Mutating a minibinder against the UPF0235 protein Deia_00987

The surface that the binder covered on the bacterial UPF0235 protein Deia_00987 was a stretch of β-strands and adjoining loops, bearing charged, polar and hydrophobic side chains. The 78-residue minibinder met it with two helices. All structures and binding effects described here were computed, and none was measured.

Target sequence: MKINVKIFPCSKKQNLEILKDIFGNEVYEVRVISVPEDGKANRELIEILSKHFNTPKSNITIKSGLSSRAKVVEIIN

Starting binder sequence: SNPPLSDEEEMVLIAINHQNQKTDAIEAEGDVEKVRKFVRIIKELLKNPEFSEETHRKLRRLLRKYKALLKKVEAAAQ

A model of the two together, with the target as the first chain:
């Protein structure tokens, strides 16, 4: 399945919220503590999603982003 | 370096991408009123002058796609 994620790097603590966009589609707002450099924020995002979906990290792939903070993530569950 | 997009415009770009991917599923669902609502929402978004020209172009393309989709769903409901 594919989900849309808005990532907030350099946050004070980790958080995951599921919101609805204006068309009623789910958007995952994920706050990570890591900086965005060297793939650190992406690795933390995968870790959070792995726990949330109860699936191995290897089943989670970050596809091309729509913007610096907007990502499409594919999850094999 | 340009400032990042506002939260509002970034959410609109995410929403456009989502809606572009869902047209086949929405057509199969066949809910005419739902598609009419989506057309109205896109028209309202186009009224925001603060969105970039690129975002407006994407919204206009989405509007054309959903107007065509509405005709298909209306025809199938007859």
């Amino acid at each position: 399945m594919k989900i849309n994620v808005k990532i907030f790097p350099c946050s004070k603590k980790q958080n995951l919220e599921i919101l609805k966009d204006i068309f009623g589609n789910e958007v995952y707002e994920v706050r990570v503590i890591s900086v965005p450099e060297d793939g650190k924020a992406n690795r933390e995002l995968i870790e959070i999603l792995s726990k949330h979906f109860n699936t191995p990290k290897s089943n989670i792939t970050i596809k091309s982003g729509l913007s610096s903070r907007a990502k499409v993530v594919e999850i094999i569950n | 370096s340009n400032p990042p997009l506002s939260d509002e415009e970034e959410m609109v770009l995410i929403a456009i991408n989502h809606q572009n991917q869902k047209t086949d599923a929405i057509e199969a669902e066949g809910d005419v009123e739902k598609v009419r609502k989506f057309v109205r929402i896109i028209k309202e978004l186009l009224k925001n002058p603060e969105f970039s020209e690129e975002t407006h172009r994407k919204l206009r393309r989405l509007l054309r796609k959903y107007k065509a989709l509405l005709k298909k769903v209306e025809a199938a409901a007859q």

The binder's first helix lay across the strands, reaching from target K6 and R69 to target N25, while its second helix met the loop carrying target I22 and F23. Each mutant was made from the best design so far. Residues below belong to the binder unless assigned to the target.

The first mutant, A15M/Q19H, altered two positions in the first helix. A15 had rested against target D21 and F23, and Q19 had touched target F23 and hydrogen-bonded to target N25. As a result of the pair, much predicted affinity was lost. No reliable binding pose emerged. Methionine may have been too large for the alanine's space, although the two effects were not separated.

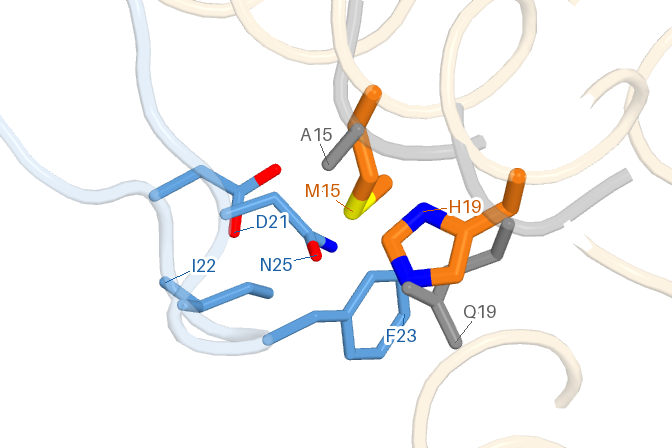
A15M/Q19H beside target D21, I22, F23 and N25, with old side chains in gray, new ones in orange and target residues in blue. These views use one predicted model apiece and draw its polar contacts as dashes; the text counts only contacts that most of the models share.

In N17H/L45V, the original asparagine had contacted target L66, and the leucine, on the second helix, target I22. With these mutations, the modelled association seemed to hold, and the starting design was retained. H17 reached target V72 as well as L66, while V45 only grazed target I22, so a small gain may have offset a small loss.

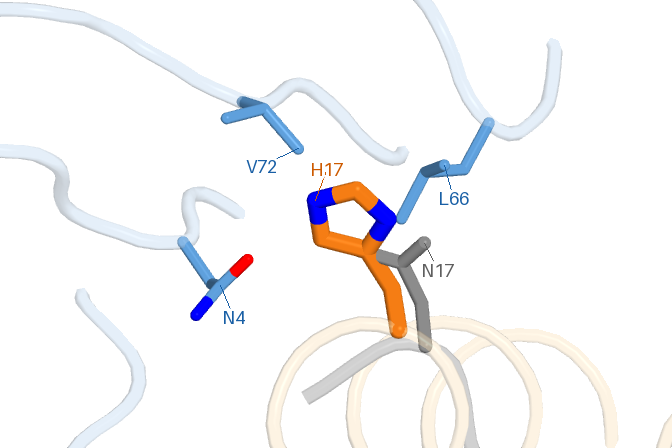
N17H with target N4, L66 and V72.

H18I/K22Y replaced two polar residues of the first helix, H18 having hydrogen-bonded to target N4, and K22 to target N25. Checked in silico, the mutant looked like a severe downgrade. It could not be placed on the target with confidence. Loss of the bonds to the two asparagines was a plausible cause, but neither mutation could be blamed individually.

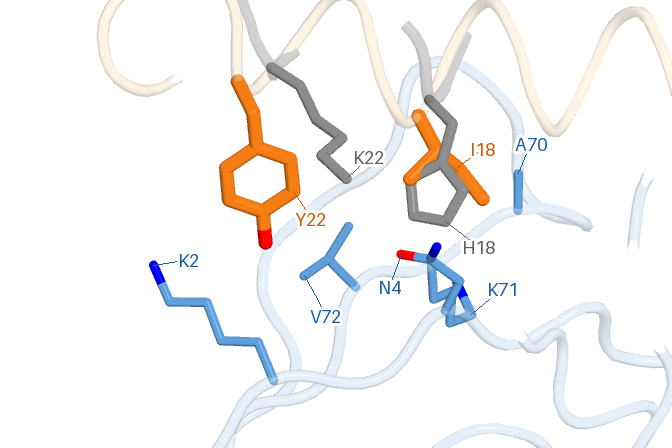
H18I/K22Y, with the old binder laid onto the new pose, near target K2, N4, A70, K71 and V72.

P4D changed a proline in the N-terminal loop that had no steady contact with the target. With P4D in place, the binder was predicted to match the starting design, and the mutation was not kept. The aspartate likewise found no lasting partner, which probably explained the indifference.

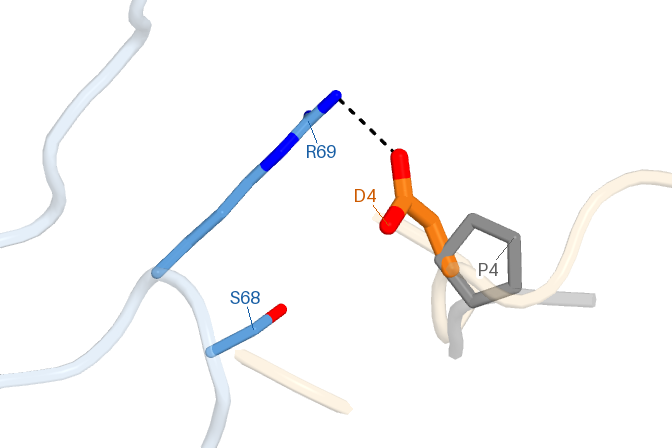
P4D with target S68 and R69.

E10D shortened an acidic residue of the first helix that had formed salt bridges with target K6 and R69 and a hydrogen bond with target S67. As a result, predicted affinity was gained, and this became the best design so far. D10 kept the bonds to target K6 and S67, gave up target R69 and touched target A70. D7 and M11 also settled against target K6, and I14 against target L66, suggesting that the shorter acid let the helix sit more snugly.

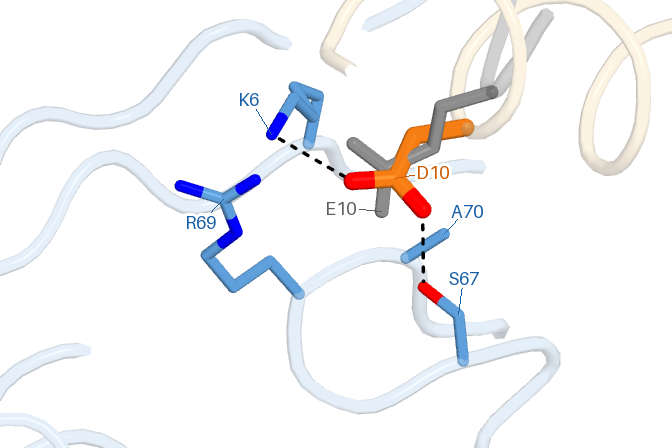
E10D among target K6, S67, R69 and A70.

E8A/H18Q removed a glutamate with no stable target contact and a histidine that bonded to target N4 and leaned on target N25. With both mutations, the computed association seemed to improve, and both were carried forward. Q18 preserved those contacts, added packing against target N4 and hydrogen-bonded to the backbone of target E26. Because A8 stayed off the interface, the flexible amide was the likelier contributor, though it was not tested alone.

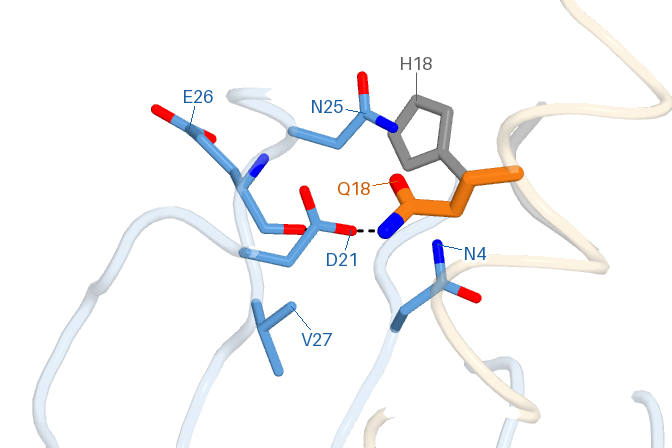
H18Q with target N4, D21, N25, E26 and V27.

F38L exchanged a second-helix aromatic ring that had rested on target F23. In silico, it looked like a large downgrade. L38 still touched target F23, while Q18 lost its hydrogen bond to target N4. The contacts did not fully explain so large a drop, but leucine may have braced the target's ring less well than phenylalanine.

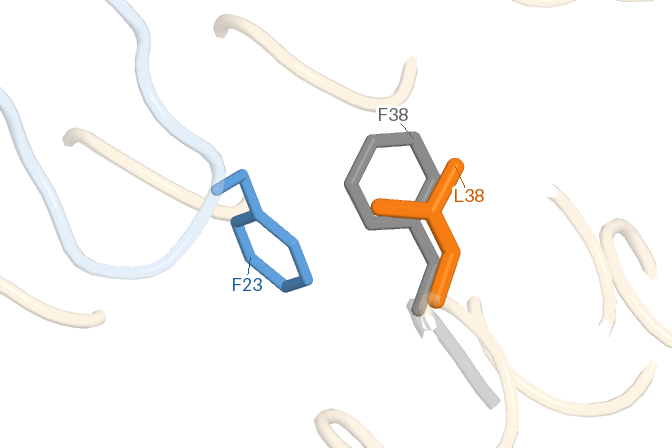
F38L next to target F23.

N17S trimmed the asparagine lying against target L66. With serine in place, the binder was predicted to underperform the best design so far. S17 still reached target L66, but the bond between neighbouring Q18 and target N4 disappeared. Since histidine had been tolerated here alongside L45V, the position may have needed more bulk than serine offered.

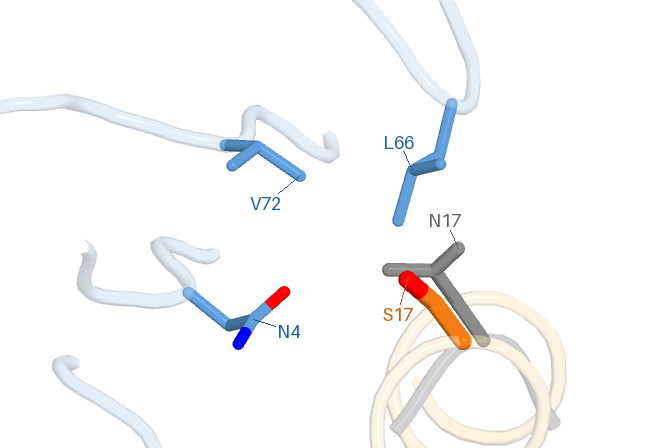
N17S with target N4, L66 and V72.

D10V/F38W altered both the aspartate bonded to target K6 and S67 and the phenylalanine on target F23. As a result, a great deal of predicted affinity was lost. V10 touched target K6 and R69 but could form neither the salt bridge nor the hydrogen bond, while W38 remained on target F23. Removing the charge beside a lysine was probably costly, although the larger ring may also have contributed.

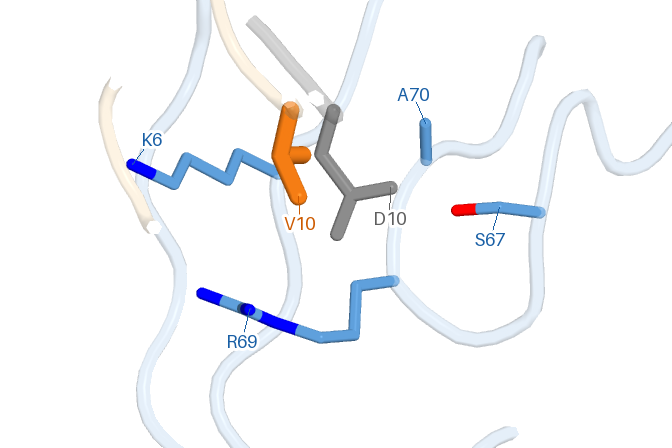
D10V among target K6, S67, R69 and A70.

D7W replaced the aspartate near the start of the first helix, another salt-bridge partner of target K6. With this mutation, the modelled association seemed to deteriorate sharply. W7 spread over target K6, F8 and R69, but the salt bridge was gone, as were the bond from Q18 to target N4 and a contact that P4 had by then made with target R69. Broader packing apparently could not replace charge pairing.

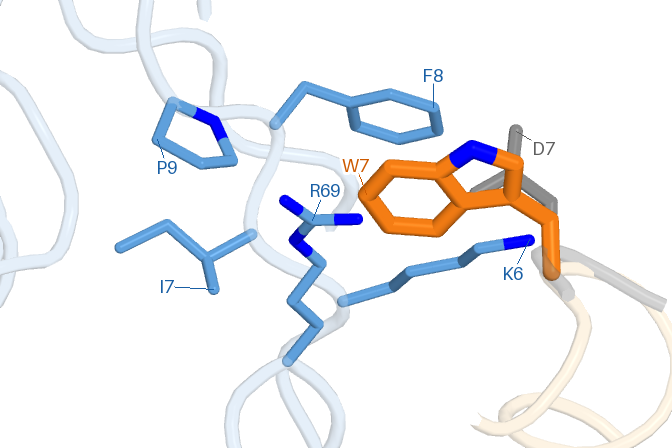
D7W with target K6, I7, F8, P9 and R69.

D10E/K43E restored glutamate where aspartate had engaged target K6, S67 and A70, and reversed a second-helix charge that had no steady partner on the target. By computation, the mutant looked like a major downgrade. E10 regained the salt bridge to target R69 but lacked the contact with target A70, and D7 and I14 no longer packed against target K6. This agreed with the earlier preference for the shorter acid, though K43E may have added to the penalty.

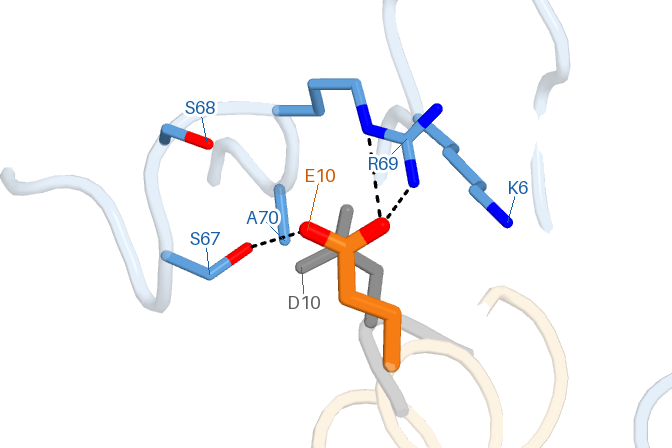
D10E with target K6, S67, S68, R69 and A70.

Q18S shortened the glutamine that had touched target N25 and bonded to target N4 and the backbone of target E26. With Q18S in place, the binder was predicted to outbind the best design so far, which it replaced. S18 retained the hydrogen bond to target N4 and the contact with target N25, and A15 returned to target D21. The backbone bond was thus dispensable, perhaps because serine could reach target N4 with less crowding and less flexibility to surrender.

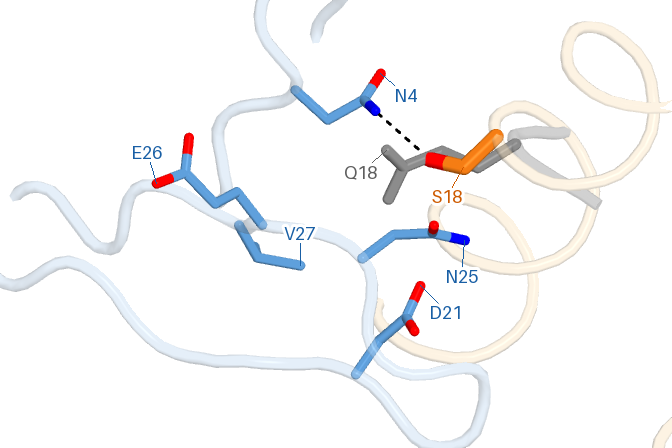
Q18S with target N4, D21, N25, E26 and V27.

D7E/Q19M lengthened the acid paired with target K6 and replaced the glutamine that touched target F23 and bonded to target N25. As a result, predicted affinity fell steeply. E7 still lay against target K6 and M19 against target F23, but the salt bridge and the hydrogen bond were both absent. Either loss could have mattered on this evidence alone.

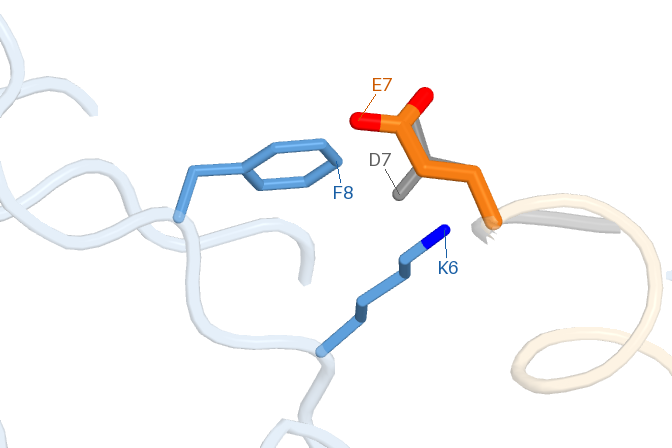
D7E beside target K6 and F8.

L5S/L13F changed a loop leucine resting on target S67 and a first-helix leucine resting on target L66. With the pair, the computed association seemed to worsen greatly. S5 made no stable contact, F13 only brushed target A70, and D10 lost its hydrogen bond to target S67. One or both leucines probably helped to seat this end of the binder.

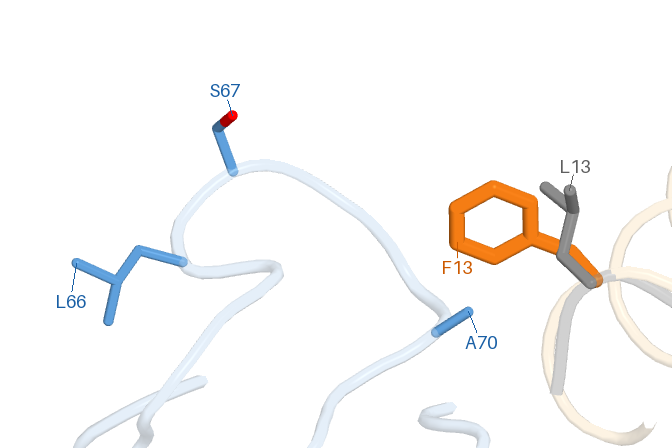
L13F with target L66, S67 and A70.

Q19M was then made alone, again replacing the glutamine that contacted target F23 and N25. Checked in silico, it looked like an even trade and was not adopted. M19 kept the packing on target F23 without the hydrogen bond, and L45 also reached that ring. This pointed to D7E as the main liability in D7E/Q19M, presumably because the longer acid was poorly placed to pair with target K6.

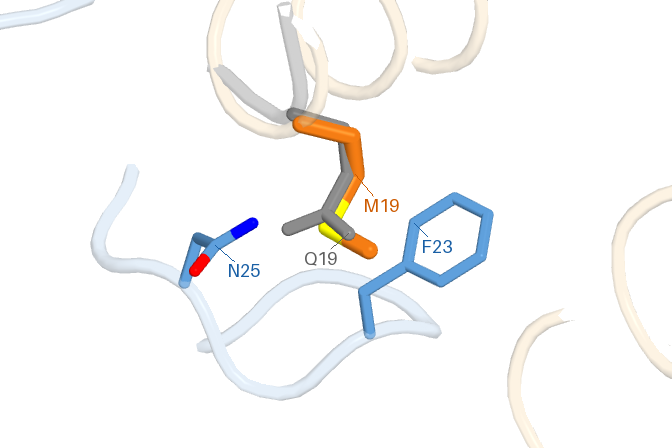
Q19M beside target F23 and N25.

P4D was revisited in the current background, where the proline lay against target R69. With P4D in place, the binder was predicted to fall short of the best design so far. D4 formed no steady contact, despite a charge complementary to the arginine. A once-neutral mutation had probably become costly because the proline now had a contact to lose.

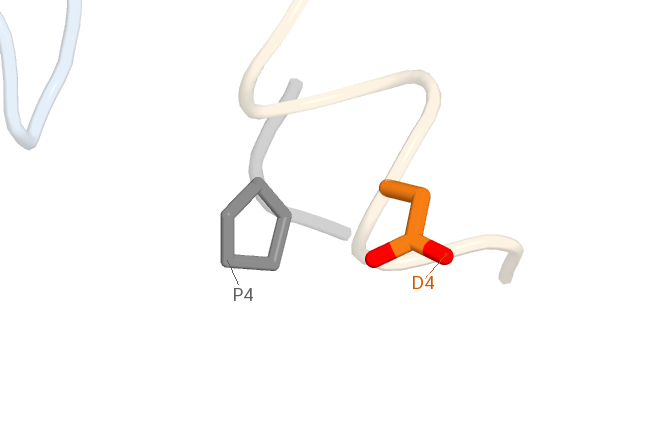
P4D, with the old binder laid onto the new pose and no target residue near enough to be drawn.

The best design overall was the one produced by Q18S, which differed from the start by E8A/E10D/H18S. It was predicted to bind far better than the starting design, and its interface was modelled with confidence.

Final binder sequence: SNPPLSDAEDMVLIAINSQNQKTDAIEAEGDVEKVRKFVRIIKELLKNPEFSEETHRKLRRLLRKYKALLKKVEAAAQ

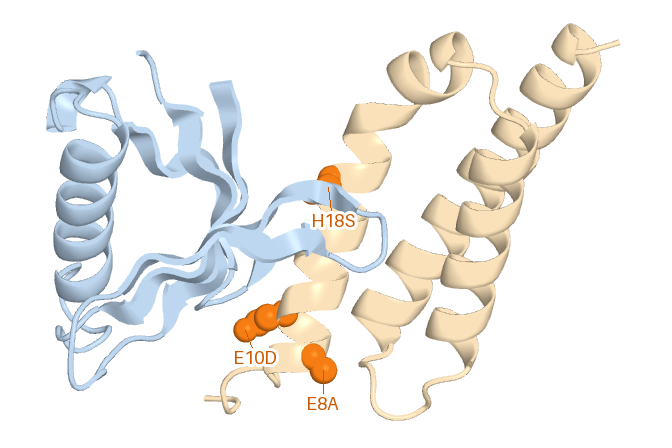
The whole final complex, with the target in pale blue, the binder in pale orange and side chains that differ from the start as orange spheres.

Taken together, the predictions favored short acids at binder positions 7 and 10, both paired with target K6 and the latter also bonded to target S67. Along the strands, M11, L13 and I14 supplied hydrophobic packing, while N17 and a small polar residue at position 18, best of all serine, hydrogen-bonded to target N4. Target F23 was surrounded by A15, Q19, F38, I41 and I42, with phenylalanine preferred at position 38 and methionine tolerated at position 19. In the binder's loop, P4 and L5 covered target R69 and S67.

The predictions argued against longer or uncharged side chains at positions 7 and 10, leucine at 38, serine at 17, and aspartate at 4 once the proline was engaged. They also disfavored A15M/Q19H, H18I/K22Y and L5S/L13F, which were judged only as pairs. Overall, they favored polar side chains of the right length to meet target K6 and N4, supported by close packing around target F23.